Biochemist: The binder is a nanobody against a Montipora protein, dTTP/UTP pyrophosphatase-like isoform X2. Which surface does it cover?

Target: MFWKIPSKRPWKWQEELIESRYTPAEHIVCGTSPLGAPEEKKEHLIIGADTVVVLNDKILEKPKDKDNAFEMLQSLSGKNHKVFSGVTLVQGDLSKAGEDSNIVQFYEETLVSFGHLTDDVIHGYIKTGEPMDKAGSYGIQGIGGTLVKSIQGDYFNVMGFPLYHFCLQIRKLFESKTSLYK

Starting nanobody: EVQLQASGGGFVQPGGSLRLSCAASGYTFGIFTVGWFRQAPGKEREFVSAIFVPGPSITYYADSVKGRFTISRDNSKNTVYLQMNSLRAEDTATYYCAPALSFRGPGTEANYAYWGQGTQVTVSS

Predicted starting complex, target first:
């Protein structure tokens, strides 16, 4: 579950600044303003995430075309591969436009085992269109979940966001600030 | 604040070797990819090499350094190394290392942030 982002932003610089510094698949802005204290510093959290599939020391990106998707899925058939998601947290007062930002990065890894895939299964899956915008040419939460025999680790990481690890990092970040004032 | 500090530069004759180090200063650096870039005076900063840090050792090199430079990591020390062999005059530059903000585009400067101070490498006879 993602943190809520502000429904309205006081500025559009967010997209331009983030695009100049980050190319994650997803950006999320979370407000952390204290209740009833408008003069207090408002902190925002920008969340970027990126997910890759790694087989035999090679990163499998999104397929270029259907033939490439077939080659990727065939290479994954009956094998284990790893899914890595990297998360970047940027915390700061957005009124200062990135000045004095605190950045935290972490990653999560999950082992994924594919069943044996026949050519007919691979062609049928590609025909759905689902592989074409996915790293490694599959998505576990959709039809591609039928290709996955088992996983070791965080399921949400395979979906593209390491939810539990993210929550741990948010707690650390919040507790660190709280302890400065205890 | 995450900072990567580059070190190990110096003067060397053509054909010589140097090893640069890129070490994290501070904490909480779950590094995805570390990239080396270089900038000669009056030129744009250009990609040299990068290494995927989590899991398997996956490396990238600019064509101009392939076969001469080797990037490696020591996860126990949170340090990335750039071994530069067969150095040439055109390798003279300030070398920078930086963490990537994404797994994609390891040669794309825009994917890197928190550029620390570089280390000067001078190759001359």
């Amino acid at each position: 579950m993602f943190w809520k982002i502000p429904s309205k932003r006081p500025w559009k610089w967010q997209e331009e600044l983030i695009e100049s510094r980050y190319t994650p698949a997803e950006h999320i802005v979370c407000g952390t303003s204290p209740l009833g204290a408008p003069e207090e510093k408002k902190e925002h959290l920008i969340i970027g995430a990126d997910t890759v599939v790694v087989l035999n020391d090679k990163i499998l990106e999104k397929p270029k075309d259907k033939d490439n998707a077939f080659e990727m899925l065939q290479s994954l058939s009956g094998k284990n591969h790893k899914v890595f998601s990297g998360v970047t947290l940027v915390q700061g007062d957005l009124s200062k436009a990135g000045e004095d930002s605190n950045i935290v990065q972490f990653y999560e890894e999950t082992l994924v085992s594919f069943g044996h895939l026949t050519d007919d299964v691979i062609h049928g899956y590609i025909k759905t269109g689902e592989p074409m915008d996915k790293a490694g040419s599959y998505g576990i939460q959709g039809i591609g979940g039928t290709l996955v025999k088992s996983i070791q680790g965080d399921y949400f990481n395979v979906m593209g966001f390491p939810l539990y690890h993210f929550c741990l990092q948010i707690r650390k970040l919040f507790e660190s600030k709280t302890s400065l004032y205890k | 604040e995450v900072q990567l500090q580059a070190s190990g530069g110096g003067f060397v004759q053509p054909g010589g070797s140097l090893r640069l180090s890129c070490a994290a200063s501070g904490y909480t650096f779950g590094i995805f990819t570390v990239g080396w870039f270089r900038q000669a005076p009056g030129k744009e900063r250009e990609f040299v090499s990068a290494i995927f840090v989590p899991g398997p050792s996956i490396t990238y090199y600019a064509d101009s350094v392939k076969g001469r430079f080797t990037i490696s990591r020591d996860n126990s020390k949170n340090t990335v190394y750039l071994q530069m062999n067969s150095l040439r005059a055109e390798d003279t530059a300030t070398y920078y290392c930086a963490p990537a903000l994404s797994f994609r585009g390891p040669g794309t400067e825009a994917n890197y942030a928190y550029w620390g101070q570089g280390t000067q490498v001078t190759v001359s006879s």

Structural biologist: Mostly strands, carrying the target's hydrophobic Val52 and Phe84 and polar Asp50 and Gln105, plus neighboring loops. Numbering runs sequentially along each chain, without an antibody scheme. Every structure and outcome here is a computed prediction, with no measurement behind it.

Biochemist: The first step is G30F, in CDR1.

Structural biologist: It is predicted to diminish binding. Gly30 makes a backbone hydrogen bond with the target's Gln105, while the variant has no reliable pose. Such a close approach may leave little room for a side chain.

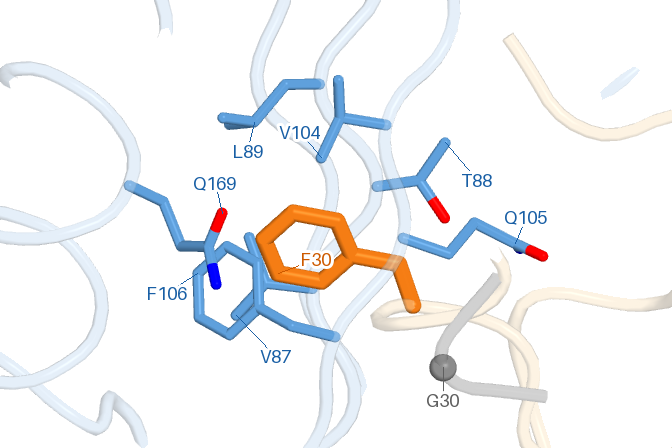
G30F overlaid on the earlier pose near target Gln105, with the old residue gray, the new orange and target residues blue. Only one of the repeated predictions is pictured each time, with dashes for its possible hydrogen bonds; a bond that most other predictions lack is treated as absent in the text.

Biochemist: What about I58L, in CDR2?

Structural biologist: It is a much poorer predicted binder. Ile58 rests against the target's Asp57, Lys58 and Ile59, and with leucine the nanobody cannot be placed confidently. The two are equally large, so branching may matter.

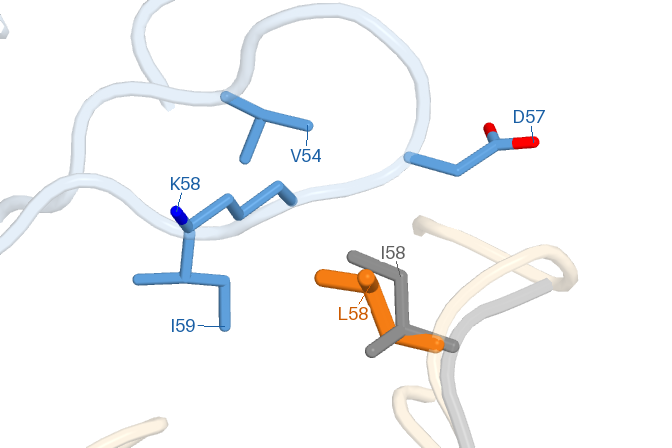
I58L overlaid on the earlier pose near target Asp57, Lys58 and Ile59.

Biochemist: And F103L with A113G, both in CDR3?

Structural biologist: The pair is predicted to be tolerated, without gain. Leu103 keeps phenylalanine's backbone hydrogen bond to the target's Asp50 and its packing around Val52 and Phe84, so a ring seems dispensable. Position 113 goes from no stable contact to brushing the target's Ile5. The starting design stays.

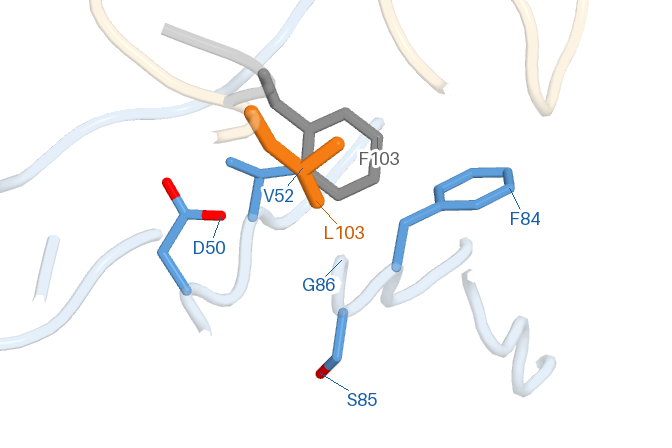
F103L beside target Asp50, Val52 and Phe84.

Biochemist: Suppose F103L comes with G30S and F32Y.

Structural biologist: That comes out behind in the prediction, with no dependable pose. Since Leu103 was tolerated before, suspicion falls on CDR1. Serine might crowd the backbone contact, or tyrosine's hydroxyl might disturb Phe32's fit against the target's Gly86, Val87 and Gln105.

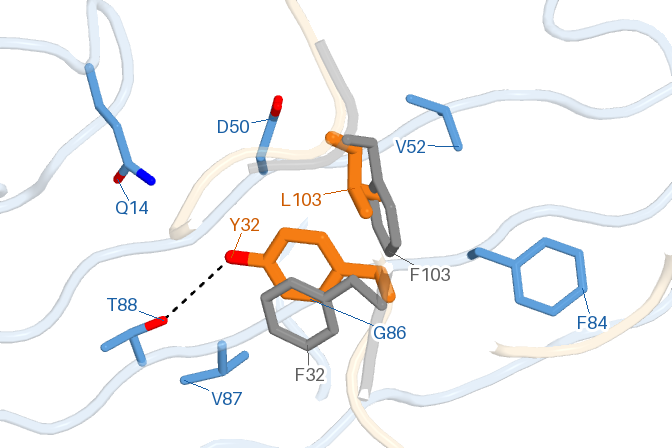
F103L and F32Y with target Val52, Phe84, Gly86 and Val87.

Biochemist: How do G55N, I58K and R104N fare together?

Structural biologist: They are predicted to be very damaging. Gly55 only grazes the target's Phe84, but the other changes replace Ile58's hydrophobic side chain and remove Arg104's salt bridge to the target's Asp50. No trustworthy pose emerges, and the blame cannot be divided.

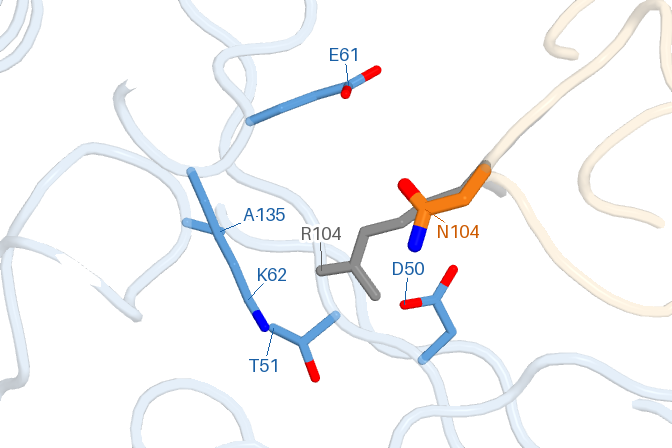
R104N overlaid on the earlier pose near target Asp50 and Thr51.

Biochemist: What does R104H do alone?

Structural biologist: It is expected to enhance affinity, and becomes the best design so far. Arginine pairs with the target's Asp50 and hydrogen-bonds to Thr51's backbone. In a shifted pose, histidine hydrogen-bonds to both Asp50 and Glu61 and adds a backbone bond to Asp50. Engaging two acidic residues may be worth more than one salt bridge.

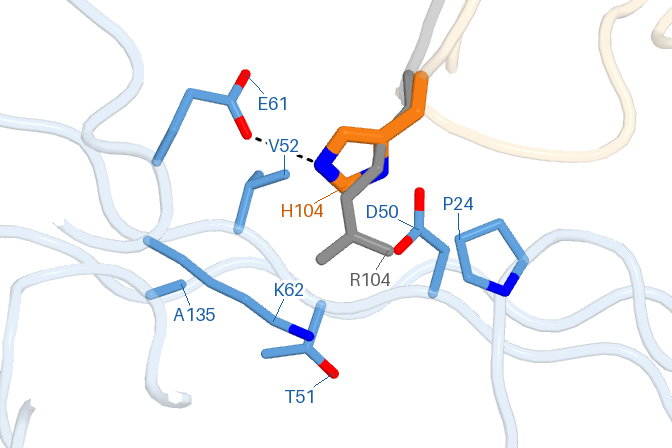
R104H with target Asp50, Thr51 and Glu61.

Biochemist: With His104 in place, what about I31N in CDR1?

Structural biologist: It is predicted to diminish binding sharply. Ile31 hardly meets the target, whereas asparagine hydrogen-bonds to the backbone of its Gln105 and packs against Phe106 and Tyr107. But the nanobody shifts, and His104 loses its backbone bond to the target's Asp50. Local gains may be paid for elsewhere.

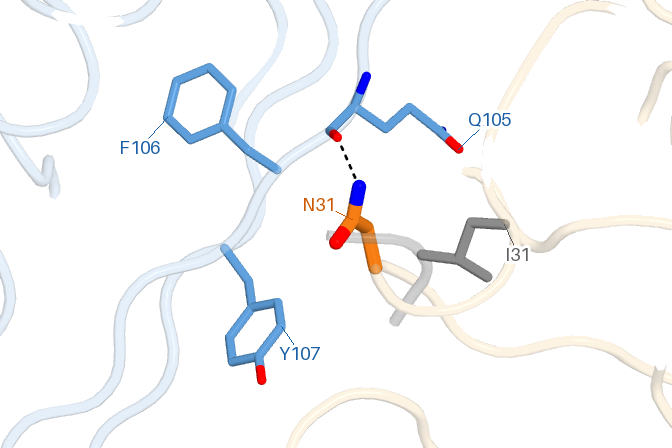
I31N beside target Gln105, Phe106 and Tyr107.

Biochemist: And its neighbor, with G30I?

Structural biologist: That falls far behind in the prediction. Gly30 now skims the target's Gln105 to Tyr107, but isoleucine sits on Gly48 and Thr88 instead. Phe32 is displaced from the target's Gln105 and Tyr107, again suggesting limited room at position 30.

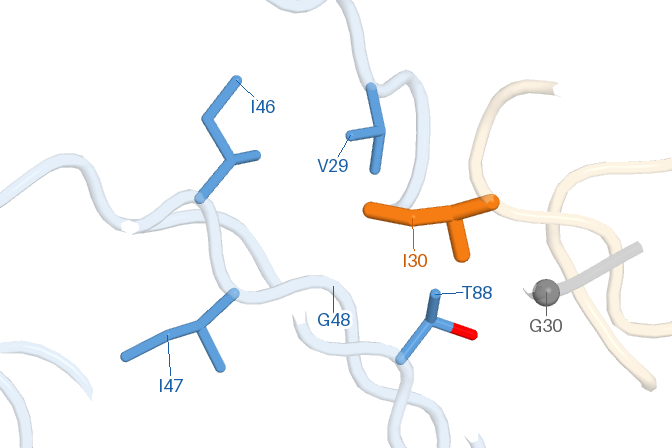
G30I near target Gly48 and Thr88, with the old binder overlaid on the new pose.

Biochemist: The next step combines T28S, G30D and P54V.

Structural biologist: It is expected to reduce affinity. Position 28 has no lasting contact either way, and Asp30 makes only glancing ones. In CDR2, Pro54 lies against the target's Phe84 and Tyr107, while valine keeps only Tyr107, and Phe52 also leaves Phe84. That lost packing could contribute, though no change is isolated.

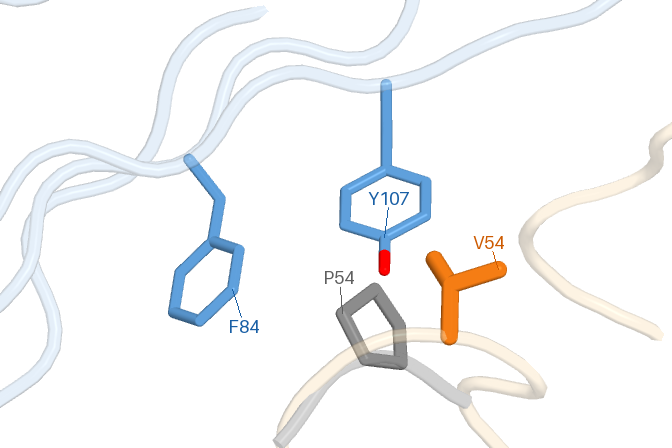
P54V with target Phe84 and Tyr107.

Biochemist: What about L101N, in CDR3?

Structural biologist: It is predicted to be highly damaging. Leu101 lightly touches the target's Thr88 and Gln105, while asparagine lands on Trp13 in a different pose. Such faint original contacts do not explain the size of the effect.

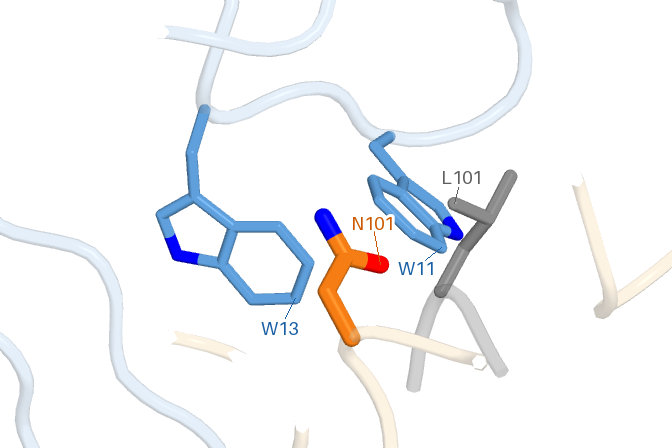
L101N near target Trp11 and Trp13, with the old binder overlaid on the new pose.

Biochemist: And L101H?

Structural biologist: It too is a far poorer predicted binder. Histidine meets the target's Phe2, and the shift pulls Pro54 off the target's Phe84 and Tyr107. Both replacements are more polar than leucine, so hydrophobicity here may help seat the loop.

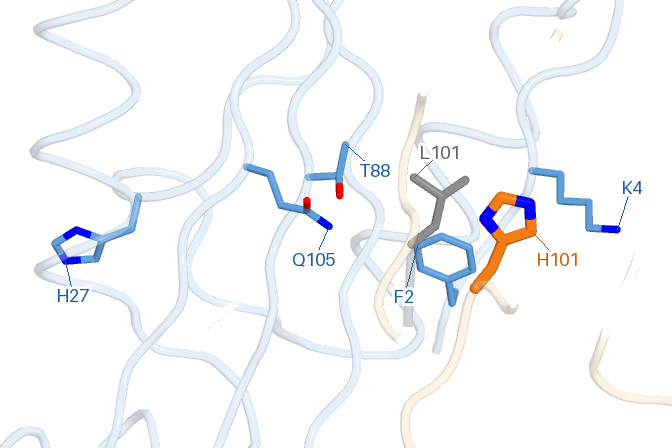
L101H with target Phe2, Thr88 and Gln105.

Biochemist: What happens next door, with S102G?

Structural biologist: That is expected to reduce affinity greatly. Ser102 lies against the target's Asp50, and the glycine variant has no convincing pose. Glycine might loosen CDR3 in this particular sequence.

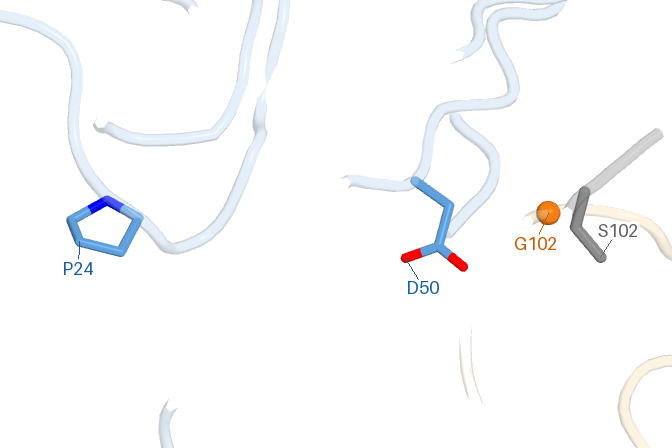
S102G with target Pro24 and Asp50.

Biochemist: Now Y27M, in CDR1, with P54V.

Structural biologist: Together they are predicted to be severely damaging, and the nanobody docks differently. Tyr27 packs against the target's Val104, whereas methionine just brushes Ile103. Val54 keeps the target's Tyr107 but trades Phe84 for Gln105. Valine misses Phe84 both times, though never as a lone change.

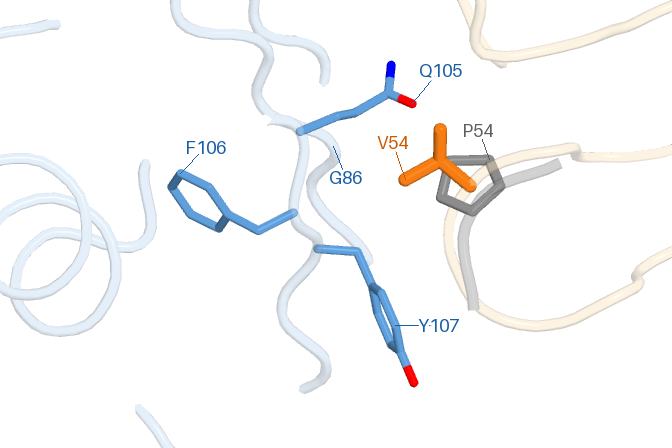
P54V near target Gln105 and Tyr107, with the old binder overlaid on the new pose.

Biochemist: And S102R with E109P, in CDR3?

Structural biologist: They are predicted to boost binding, and both carry forward. Arg102 adds a salt bridge to the target's Asp50, and Ile31 settles against the target's Gln105 and Phe106. Position 109 makes no persistent contact before or after, but proline could stiffen the loop, so either change may be responsible.

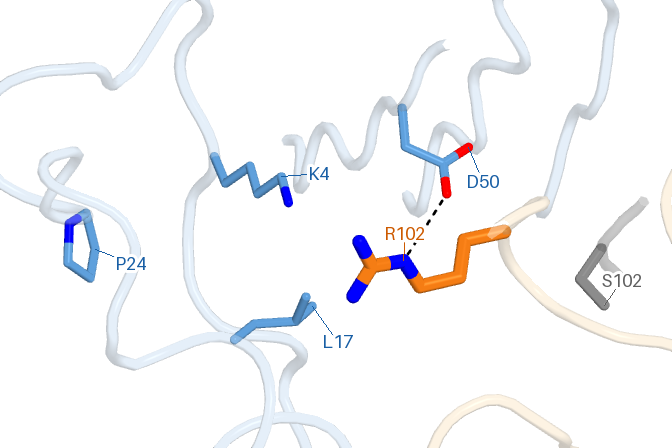
S102R with target Lys4, Leu17 and Asp50.

Biochemist: What of F29S with T33G, in CDR1?

Structural biologist: The pair comes out far behind in the prediction, in a different pose. Neither position holds a stable target contact before or after, so contacts offer no explanation. The loop's shape may be altered.

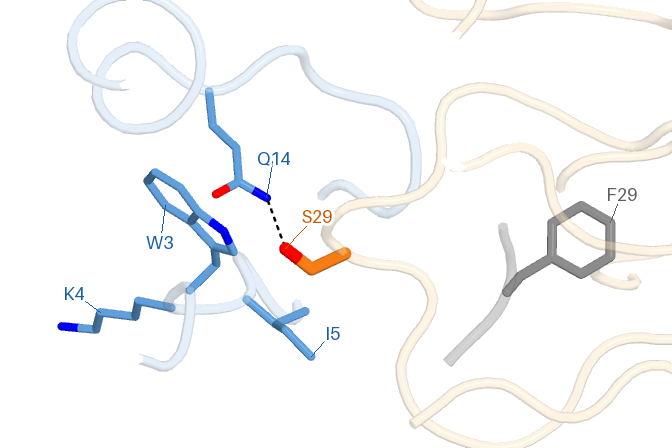
F29S near target Trp3, Lys4 and Ile5, with the old binder overlaid on the new pose.

Biochemist: And Y114A, at the end of CDR3?

Structural biologist: It is predicted to be tolerated, leaving the best design so far unchanged. Tyr114 packs against the target's Ile103 and alanine does not, so that contact apparently contributes little.

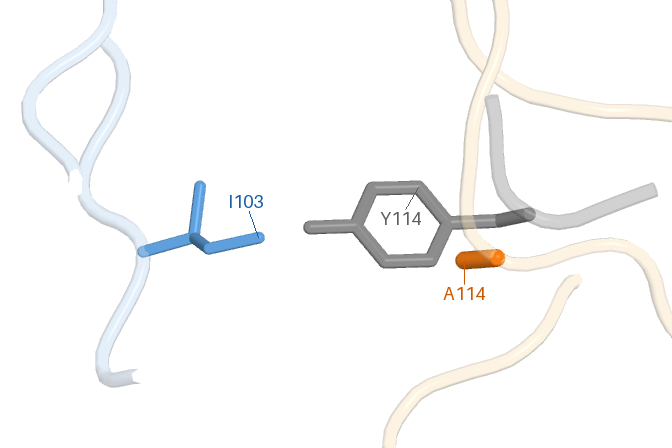
Y114A beside target Ile103.

Biochemist: Then comes F29S with S57N and R102G.

Structural biologist: This is predicted to be advantageous, and all three are kept. In CDR2, Asn57 replaces serine's packing with a backbone hydrogen bond to the target's Asp57. Ser29 stays clear of the target, and Gly102 gives up the salt bridge to its Asp50, while Leu101 gains packing on the target's Thr88. No change can take sole credit. Ser29 and Gly102 each appeared in a poorer predicted binder earlier, so their effects seem to depend on the surrounding sequence.

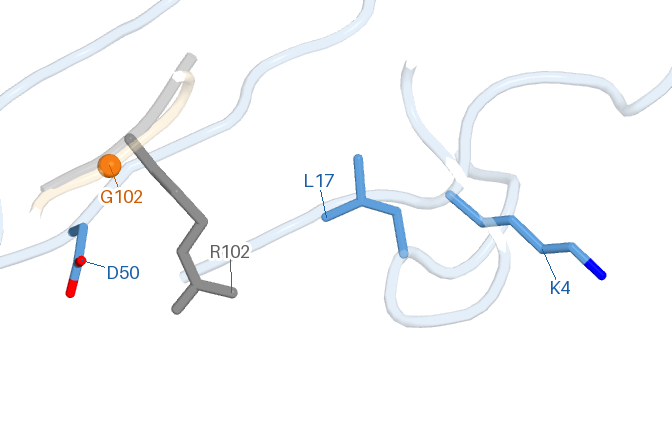
R102G with target Lys4, Leu17 and Asp50.

Biochemist: What about H104R with A113G?

Structural biologist: That is expected to reduce affinity. Arginine restores its salt bridge to the target's Asp50 but loses histidine's bond to Glu61, while position 113 merely grazes the target either way. A113G was tolerated in an earlier pair, so arginine is the likelier cause.

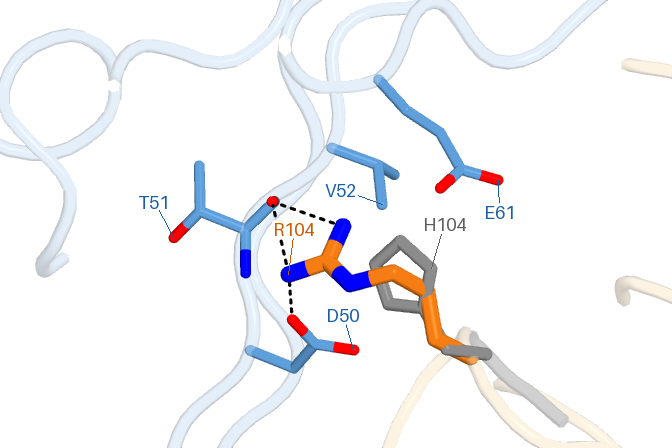
H104R with target Asp50, Thr51 and Glu61.

Biochemist: Which design is best overall?

Structural biologist: The one carrying F29S, S57N, S102G, R104H and E109P relative to the start. It is a far better predicted binder, with a confidently modelled interface.

Final nanobody: EVQLQASGGGFVQPGGSLRLSCAASGYTSGIFTVGWFRQAPGKEREFVSAIFVPGPNITYYADSVKGRFTISRDNSKNTVYLQMNSLRAEDTATYYCAPALGFHGPGTPANYAYWGQGTQVTVSS

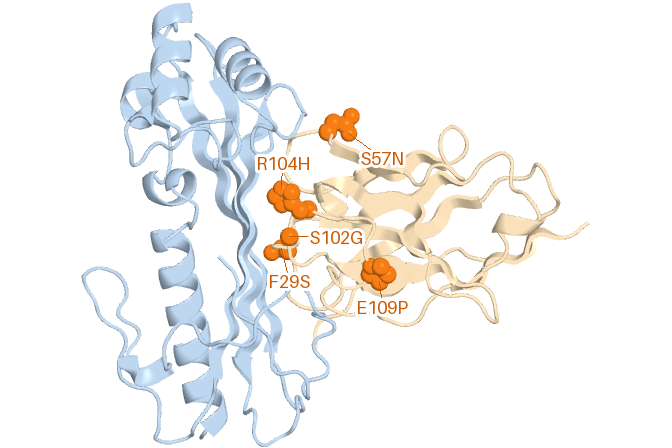
The final complex, with the target pale blue, the binder pale orange and side chains differing from the start as orange spheres.

Biochemist: So what does this target want from a binder?

Structural biologist: The predictions favor hydrophobic cover for its strands. The binder's Phe52, Pro54, Pro56 and Phe103 surround the target's Phe84, with leucine also acceptable at 103. Phe32 covers the target's Gly86, Val87, Gln105 and Tyr107, Ile58 fits against its Val54 and Ile59, and Leu101 meets its Trp13 and Thr88.

Hydrogen bonds complete the interface. His104, the one improvement isolated as a single change, links the target's Asp50 and Glu61. The binder's Asn57, Ala100 and Phe103 add backbone bonds to the target's Asp57, Gln105 and Asp50, respectively. Neither a salt bridge to Asp50 nor the binder's Tyr114 appears necessary.

In the binder, the predictions argue against bulk at 30, asparagine at 31, leucine at 58, polar residues at 101 and, less certainly, valine at 54. Position 102 depends on context, and a new contact is a doubtful gain if it displaces the others.